Q: What surface does this minibinder cover on its target, a carboxypeptidase regulatory-like domain-containing protein from Pseudogulbenkiania?

Target sequence: MTNRQKSVLAVVMMAWLGSAPAWADTTALPKVQTQGEASFVSGGIGDDELAAMHEARRDYNLQLLFAAKGSGEYLSSVAVVVKNAHGDTVLDTVADGPLLYAKLPRGQYQVSARYQEQVQNRKVRLGGGATSLSFYW

Starting binder: DEEERLERILARLSFSPEGRRMFARFIRFNFAQRREHLEELLEALEKAESKEEFYARFREVLREIRRRER

The two are predicted to dock like this:
């Protein structure tokens, strides 16, 4: 009933009740990352994460999928480098799962994906709609 | 048995049957020749108390393994 008892109990209970900000940052959608003007997410290993990425994909004009040739099994740890028309690197990361979605300014780009020691390159034009690329190794 | 460990973790955290199958297939394929890394992954995932923590630990372990293999 006194302010002293009320304040102490409320602080302790809130700290222990798991209104923890940290777990709220681990929603089904992977954490959005940024590099300069690029924003991106990568994941898609489990059903919840895959569904969350599917829901969010309209926010990204570049959508990459990485899979094994033949079997179609999803791959992770694909190295991705995106360069603009001037040859500048605008995204340089390693995918956290079989999917990587990026939002980039409109323009022309070269997308390089490396799995193990094999590199594949694709030239794309990004505009208002989504461009989807699948890489197989 | 690593597959049984993973199934118990996924069941405890209430992953759907489809989610359990997807994780099992992914880990089997991507860790087939990485037994030391698989044990490290399973140890981290066993500590997870929620799906959100499971995903966070999964990503952290994968990133750590990649960093060490460079």

A: It covers the target's I45 and G46, the acidic stretch D47 to E49, the segment E73 to S77, and a patch around V94 and D96, mainly using its own helices 2 and 4. Every structure here, and every gain, loss or tie, is calculated rather than measured. Each round mutates the parent, the best binder so far.

Q: Round 1 is E52A+E53I, in helix 4. E52 grazes the target's T26, and E53 has no stable contact. What happens?

A: Predicted affinity decreases sharply, and the binder cannot be placed reliably. Such sparse contacts don't explain the loss.

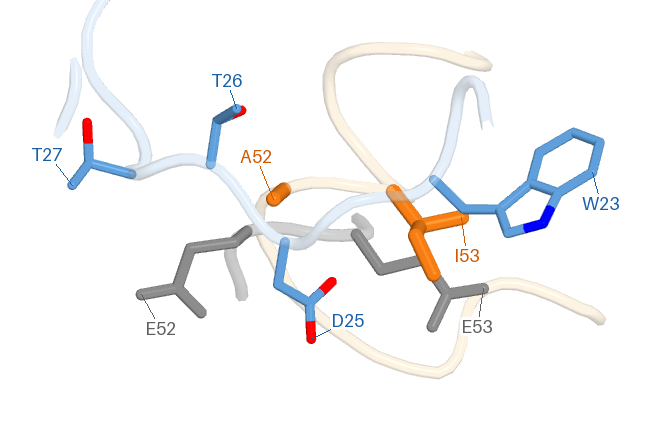
E52A+E53I near the target's D25, T26 and T27, with old side chains gray, new ones orange and target residues blue. Dashes in these pictures mark polar contacts in a single prediction; a bond that most other predictions lack is treated as absent in the text.

Q: Next is G19S+Y55W. G19, in helix 2, brushes the target's D47. Y55, in helix 4, rests against the target's E49 and hydrogen-bonds to its backbone.

A: The pair is predicted to bind far worse, with no dependable placement. Both residues grow, and tryptophan lacks tyrosine's hydroxyl, so either could spoil the fit.

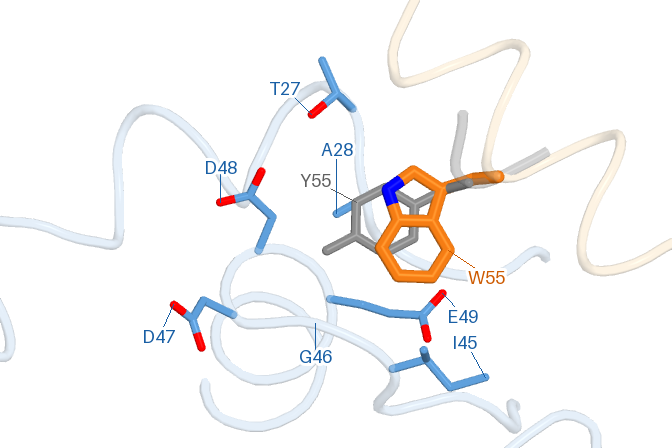
Y55W beside the target's I45 and D47 to E49.

Q: What about Y55R+R66H? Y55 has those E49 contacts. R66, along the same helix, hydrogen-bonds to the target's S77 and A95 backbone, lies against V94 and forms a salt bridge with D96.

A: Predicted affinity is lower, and the binding position is uncertain. Histidine is shorter than arginine and mostly uncharged, so it may miss those partners, while position 55 also loses its ring.

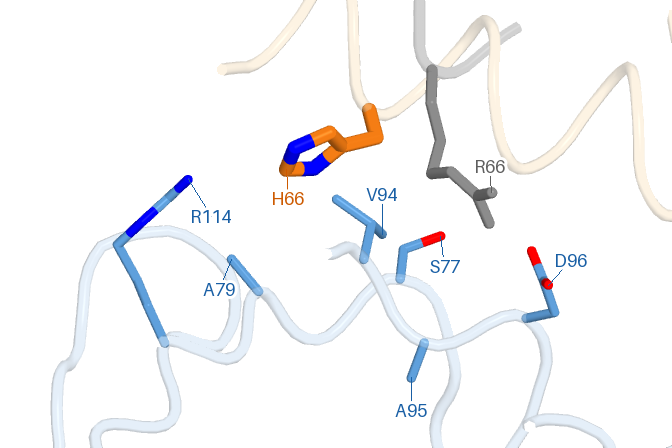
R66H with the target's S77, V94, A95 and D96.

Q: Round 4 is F26I+E53L. F26, in helix 2, sits against the target's I45 and S76; E53 has no lasting partner.

A: This comes out far behind in the prediction, without a trustworthy complex. Isoleucine may not fill the ring's space, though E53L could contribute.

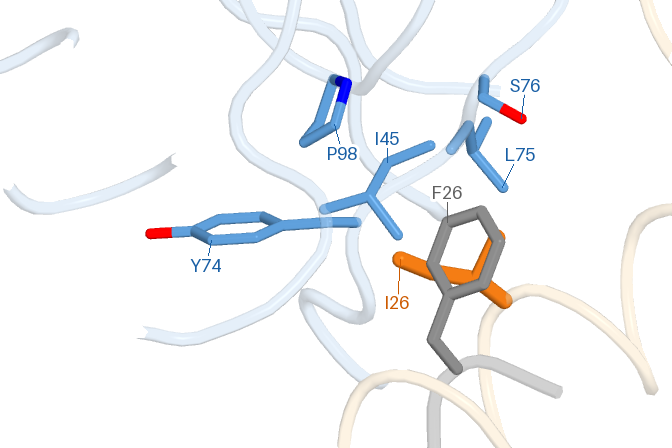
F26I near the target's I45, L75 and S76.

Q: And G19S+F26M, changing the glycine by the target's D47 and the ring on its I45 and S76?

A: It is much inferior by the score, and no clear arrangement emerges. Flexible methionine may be a poor substitute for a flat ring, but G19S clouds that reading.

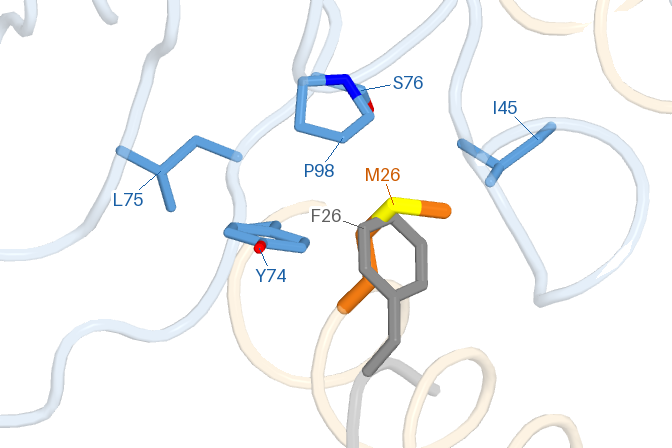
F26M among the target's I45, S76 and P98.

Q: Round 6 is G19P+A56D. G19 lightly touches the target's D47, while A56, in helix 4, makes no steady contact.

A: Predicted affinity is far lower, with the placement unresolved. Proline can distort a helix, and aspartate adds negative charge near an acidic surface; either might be responsible.

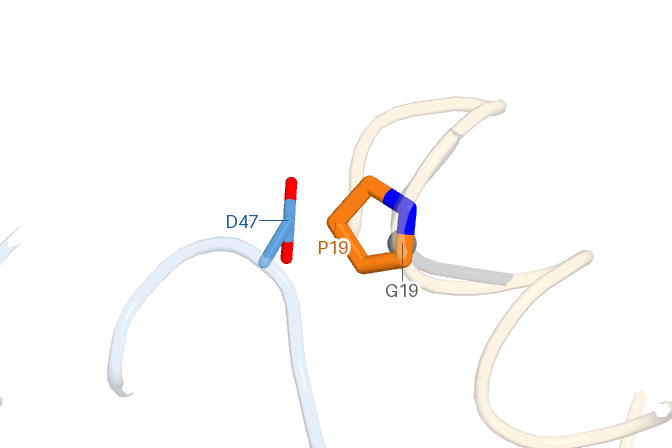
G19P, laid onto the parent's pose, next to the target's D47.

Q: How does G19A+R25K fare? G19 skims the target's D47, and R25, also in helix 2, forms a salt bridge with its E73.

A: It is predicted to bind much worse and has no reliable position. Lysine keeps the charge but has less reach, and even a methyl group may crowd position 19.

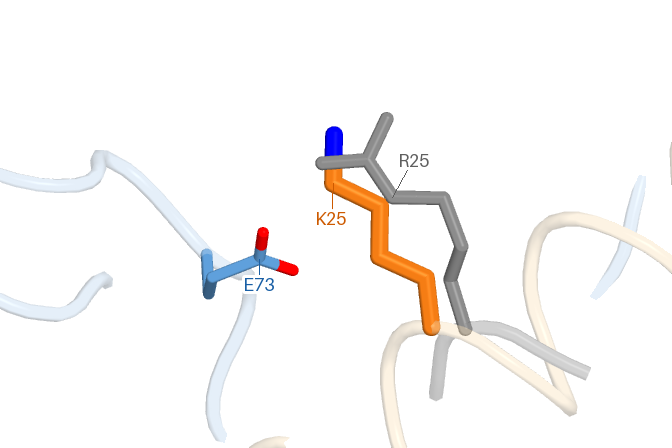
R25K opposite the target's E73.

Q: Round 8 is R59K+L62Q, in helix 4. R59 pairs with the target's E49, and L62 only just reaches its I45 and D96.

A: Predicted affinity increases greatly, making this the parent. K59 keeps the E49 salt bridge, hydrogen-bonds to the target's S42 backbone and leans on D96. Q62 hydrogen-bonds to the target's S76 and D96 backbone. An amide probably suits these polar groups better than leucine does, though the mutations share the credit.

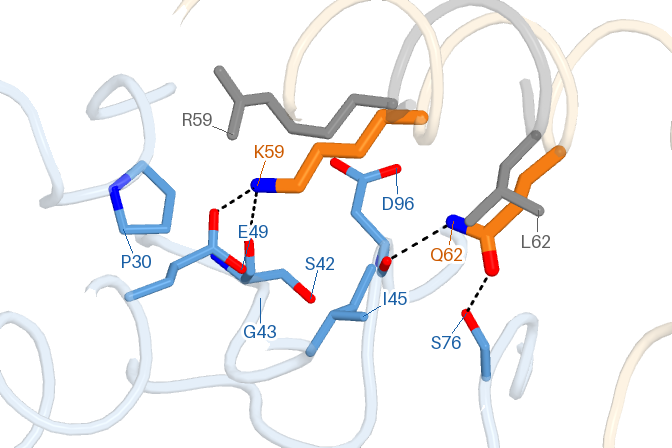
R59K+L62Q with the target's S42, E49, S76 and D96.

Q: Next comes F23I+Q33K. F23, in helix 2, covers the target's I45 and G46; Q33, in a loop, has no regular contact.

A: The pair comes out ahead in the prediction, and both carry forward. I23 covers the same residues, and K33 finds no partner. The binder's F26 gains the target's P98, N30 bonds to the S76 backbone, and Y55 trades contact with G46 and D48 for a bond to the I45 backbone. The smaller side chain may let the helices resettle, or the added positive charge may help.

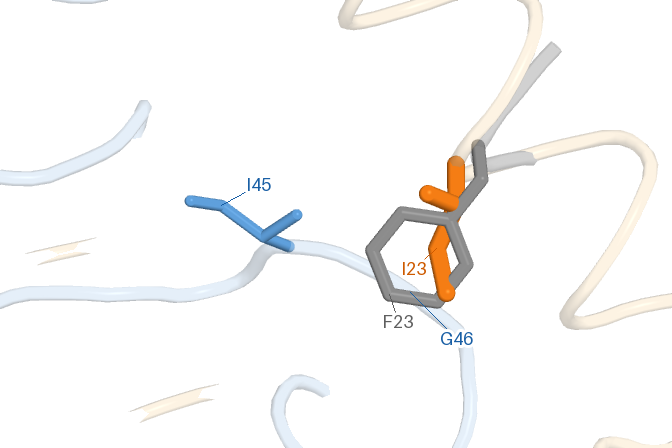
F23I against the target's I45 and G46.

Q: Round 10 is E18D+Y55S. E18, in helix 2, grazes the target's D47. Y55 now rests on its I45 and E49 and bonds to the I45 backbone.

A: Predicted affinity decreases steeply. D18 loses touch with the target, and S55 hydrogen-bonds to E49 but gives up the ring's packing, which a small polar group probably cannot make up for.

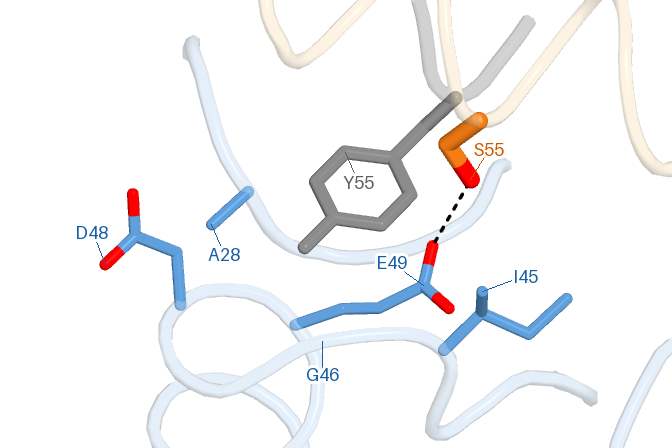
Y55S near the target's I45, D48 and E49.

Q: What of G19A+K59R? G19 brushes the target's G46 and D47; K59 lies against its I45 and D96 and pairs with E49.

A: By the score, this is far inferior. A19 still grazes D47, and R59 keeps E49 and D96 but loses I45. The binder's Y55 shifts toward the target's D48, and K51 loses its salt bridge there. Either larger side chain could be displacing the binder.

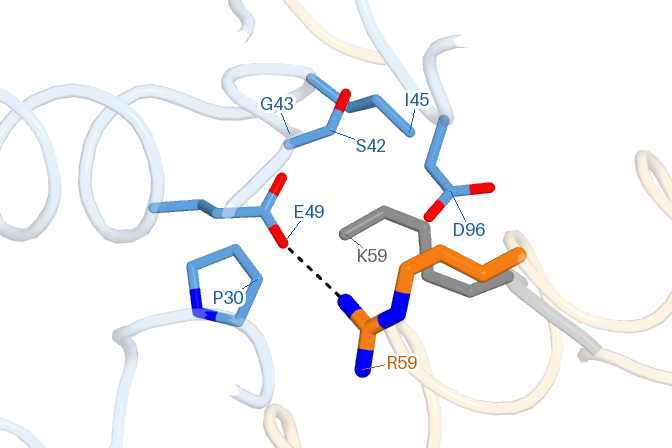
K59R among the target's I45, E49 and D96.

Q: Round 12 is E52D+R63K, in helix 4. E52 just touches the target's D25, and R63 forms a salt bridge with its D96.

A: Predicted affinity is about unchanged, so the parent stays. D52 hydrogen-bonds to the target's A28 backbone, and the binder's G19 backbone bonds to D47, but K63 has no steady partner. The gains and the loss may cancel.

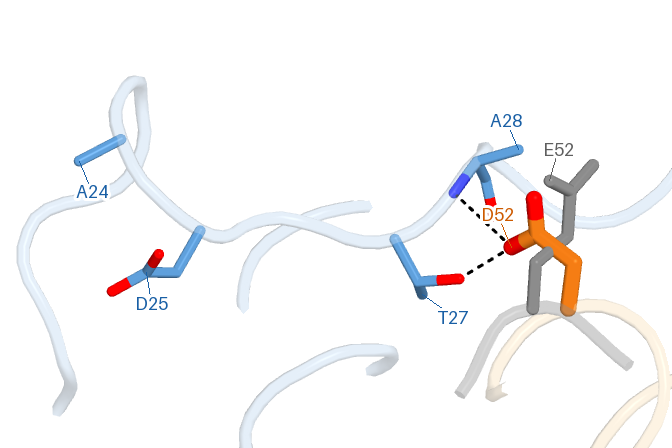
E52D beside the target's D25, T27 and A28.

Q: And F15Q+Y55L? F15, in a loop, skims the target's D48, while Y55 rests on its I45 and E49 and bonds to the I45 backbone.

A: The variant falls far behind in the prediction, and its placement is doubtful. Leucine offers neither ring nor hydroxyl, and losing F15 might also loosen the binder's own fold.

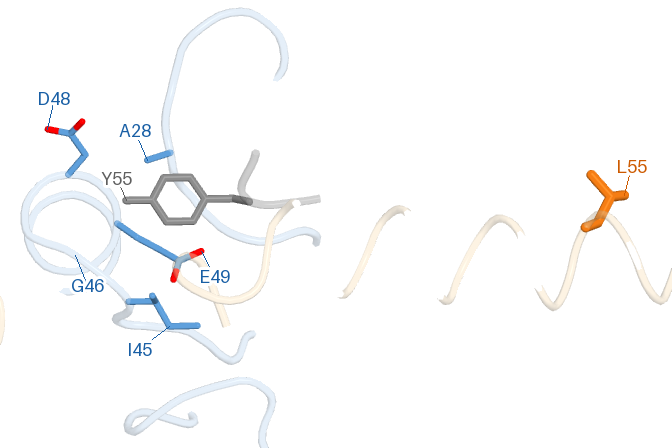
Y55L, overlaid on the parent's pose, near the target's I45 and E49.

Q: Round 14 is G19S+N30W. G19 lies by the target's G46 and D47. N30, in helix 2, touches its L75 and hydrogen-bonds to S76 and the Y74 and S76 backbones.

A: Predicted affinity is much lower, with no settled position. Bulky tryptophan is unlikely to reproduce the amide's bonds, although G19S has appeared in other large losses too.

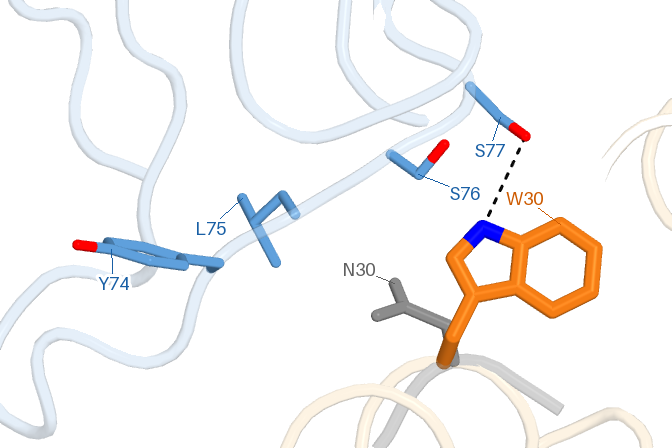
N30W alongside the target's Y74, L75 and S76.

Q: How about A24I+F58I? A24, in helix 2, has no stable target contact; F58, in helix 4, presses on the target's I45.

A: This is superior by the score and becomes the parent. I58 still meets I45, and I24 has no target partner. The binder's E52 now bonds to the target's T27, and Y55 regains G46 but loses its I45 backbone bond, while F26 loses Y74 and L75. Repacking within the binder is plausible, but the contacts don't settle the cause.

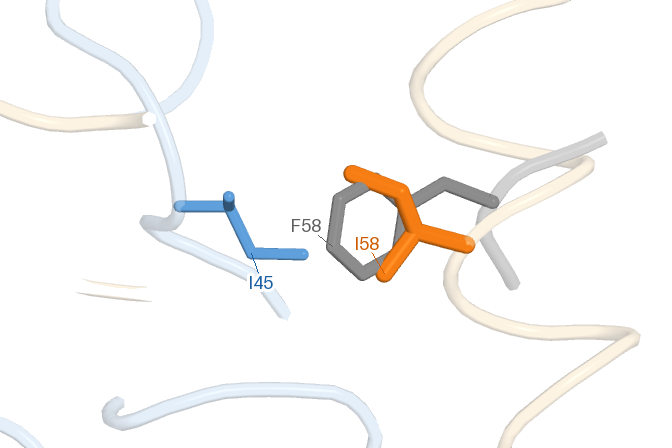
F58I next to the target's I45.

Q: Round 16 is F29R+I58T. F29, in helix 2, lies across the target's A68, E73 and L75, and I58 touches its I45.

A: Predicted affinity decreases. R29 retains L75 and forms a salt bridge with E73 but loses A68, and the binder's R25 loses its own E73 bridge. T58 still reaches I45. The bridge seems merely to change hands while both positions become less hydrophobic.

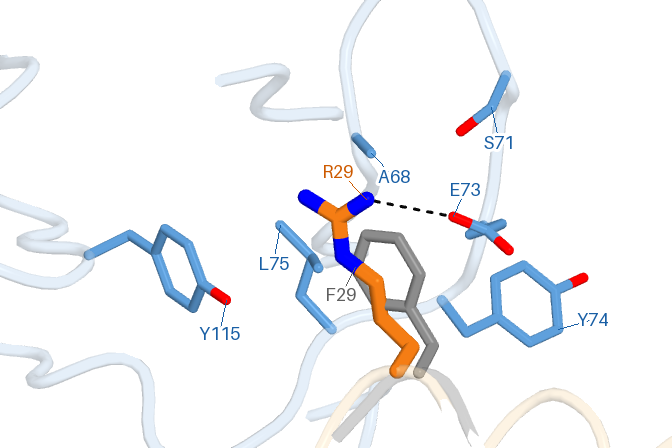
F29R with the target's A68, E73 and L75.

Q: What does F29L+R66K do? F29 has those same partners, and R66 now bonds to the target's S77 and rests on V94.

A: It is predicted to bind worse. L29 keeps E73 and L75 but also misses A68, suggesting the ring's breadth matters. K66 loses S77 and V94 and sits near the target's R114, where like charges may repel.

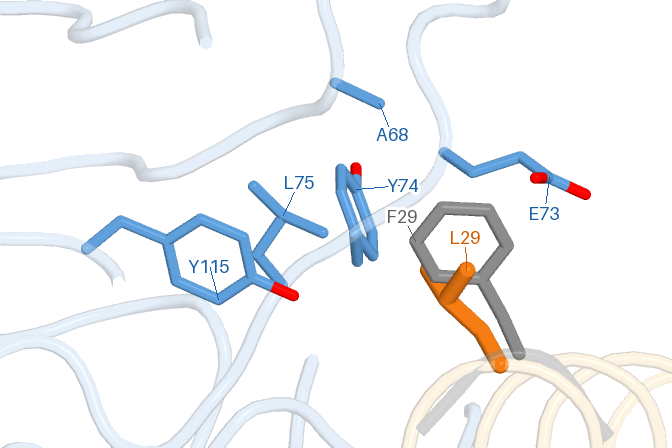
F29L near the target's A68, E73 and L75.

Q: Round 18 is N30F+Y55A. N30 bonds to the target's Y74 and S76 backbones. Y55 spans its I45, G46, D48 and E49 and hydrogen-bonds to D48.

A: Predicted affinity decreases heavily, and no credible placement appears. Neither new side chain can hydrogen-bond, and alanine probably leaves a gap.

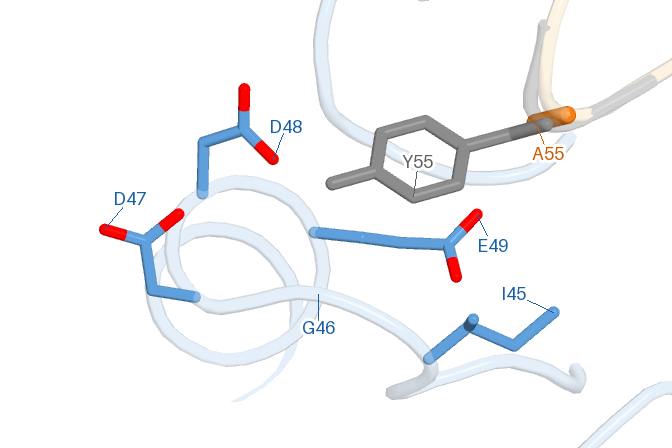
Y55A, superposed on the parent's pose, by the target's I45, D48 and E49.

Q: Which design is best overall?

A: The round 15 design, carrying F23I+A24I+Q33K+F58I+R59K+L62Q. It is predicted to bind far better than the start, with a confidently modelled interface.

Final binder: DEEERLERILARLSFSPEGRRMIIRFIRFNFAKRREHLEELLEALEKAESKEEFYARIKEVQREIRRRER

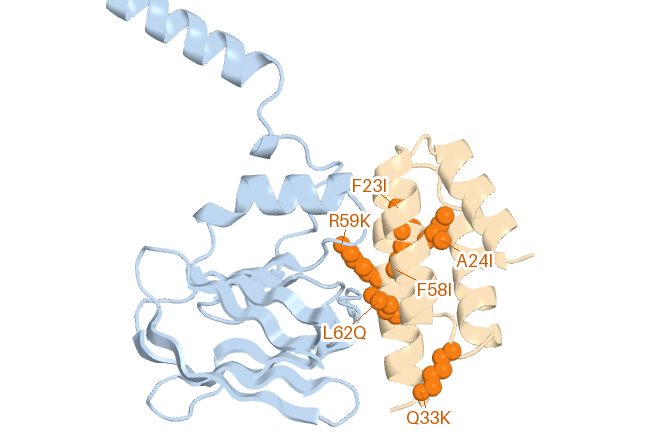
The whole final complex, with the target pale blue, the binder pale orange and side chains that differ from the start as orange spheres.

Q: So what does this target want from a binder?

A: The predictions favor hydrophobic cover over the target's I45 and G46, supplied by the binder's M22, I23, F26 and I58, and the F29 ring across its A68 and L75. Binder Y55 brings both a ring and a hydroxyl to the stretch from I45 to E49. The amides N30 and Q62 suit the backbone and serine hydroxyl around the target's S76. Positive side chains answer its acids: binder R25 with E73, K51 with D48, and K59 with E49. R66 reaches the target's S77 and V94, while R63's bridge to D96 looks more negotiable.

Since mutations come in pairs, individual preferences remain inferences. The predictions argue against replacing the binder's G19, swapping its rings at 26, 29 or 55, putting bulky aromatics at 30, making 53 hydrophobic or 58 polar, and assuming that lysine and arginine are interchangeable.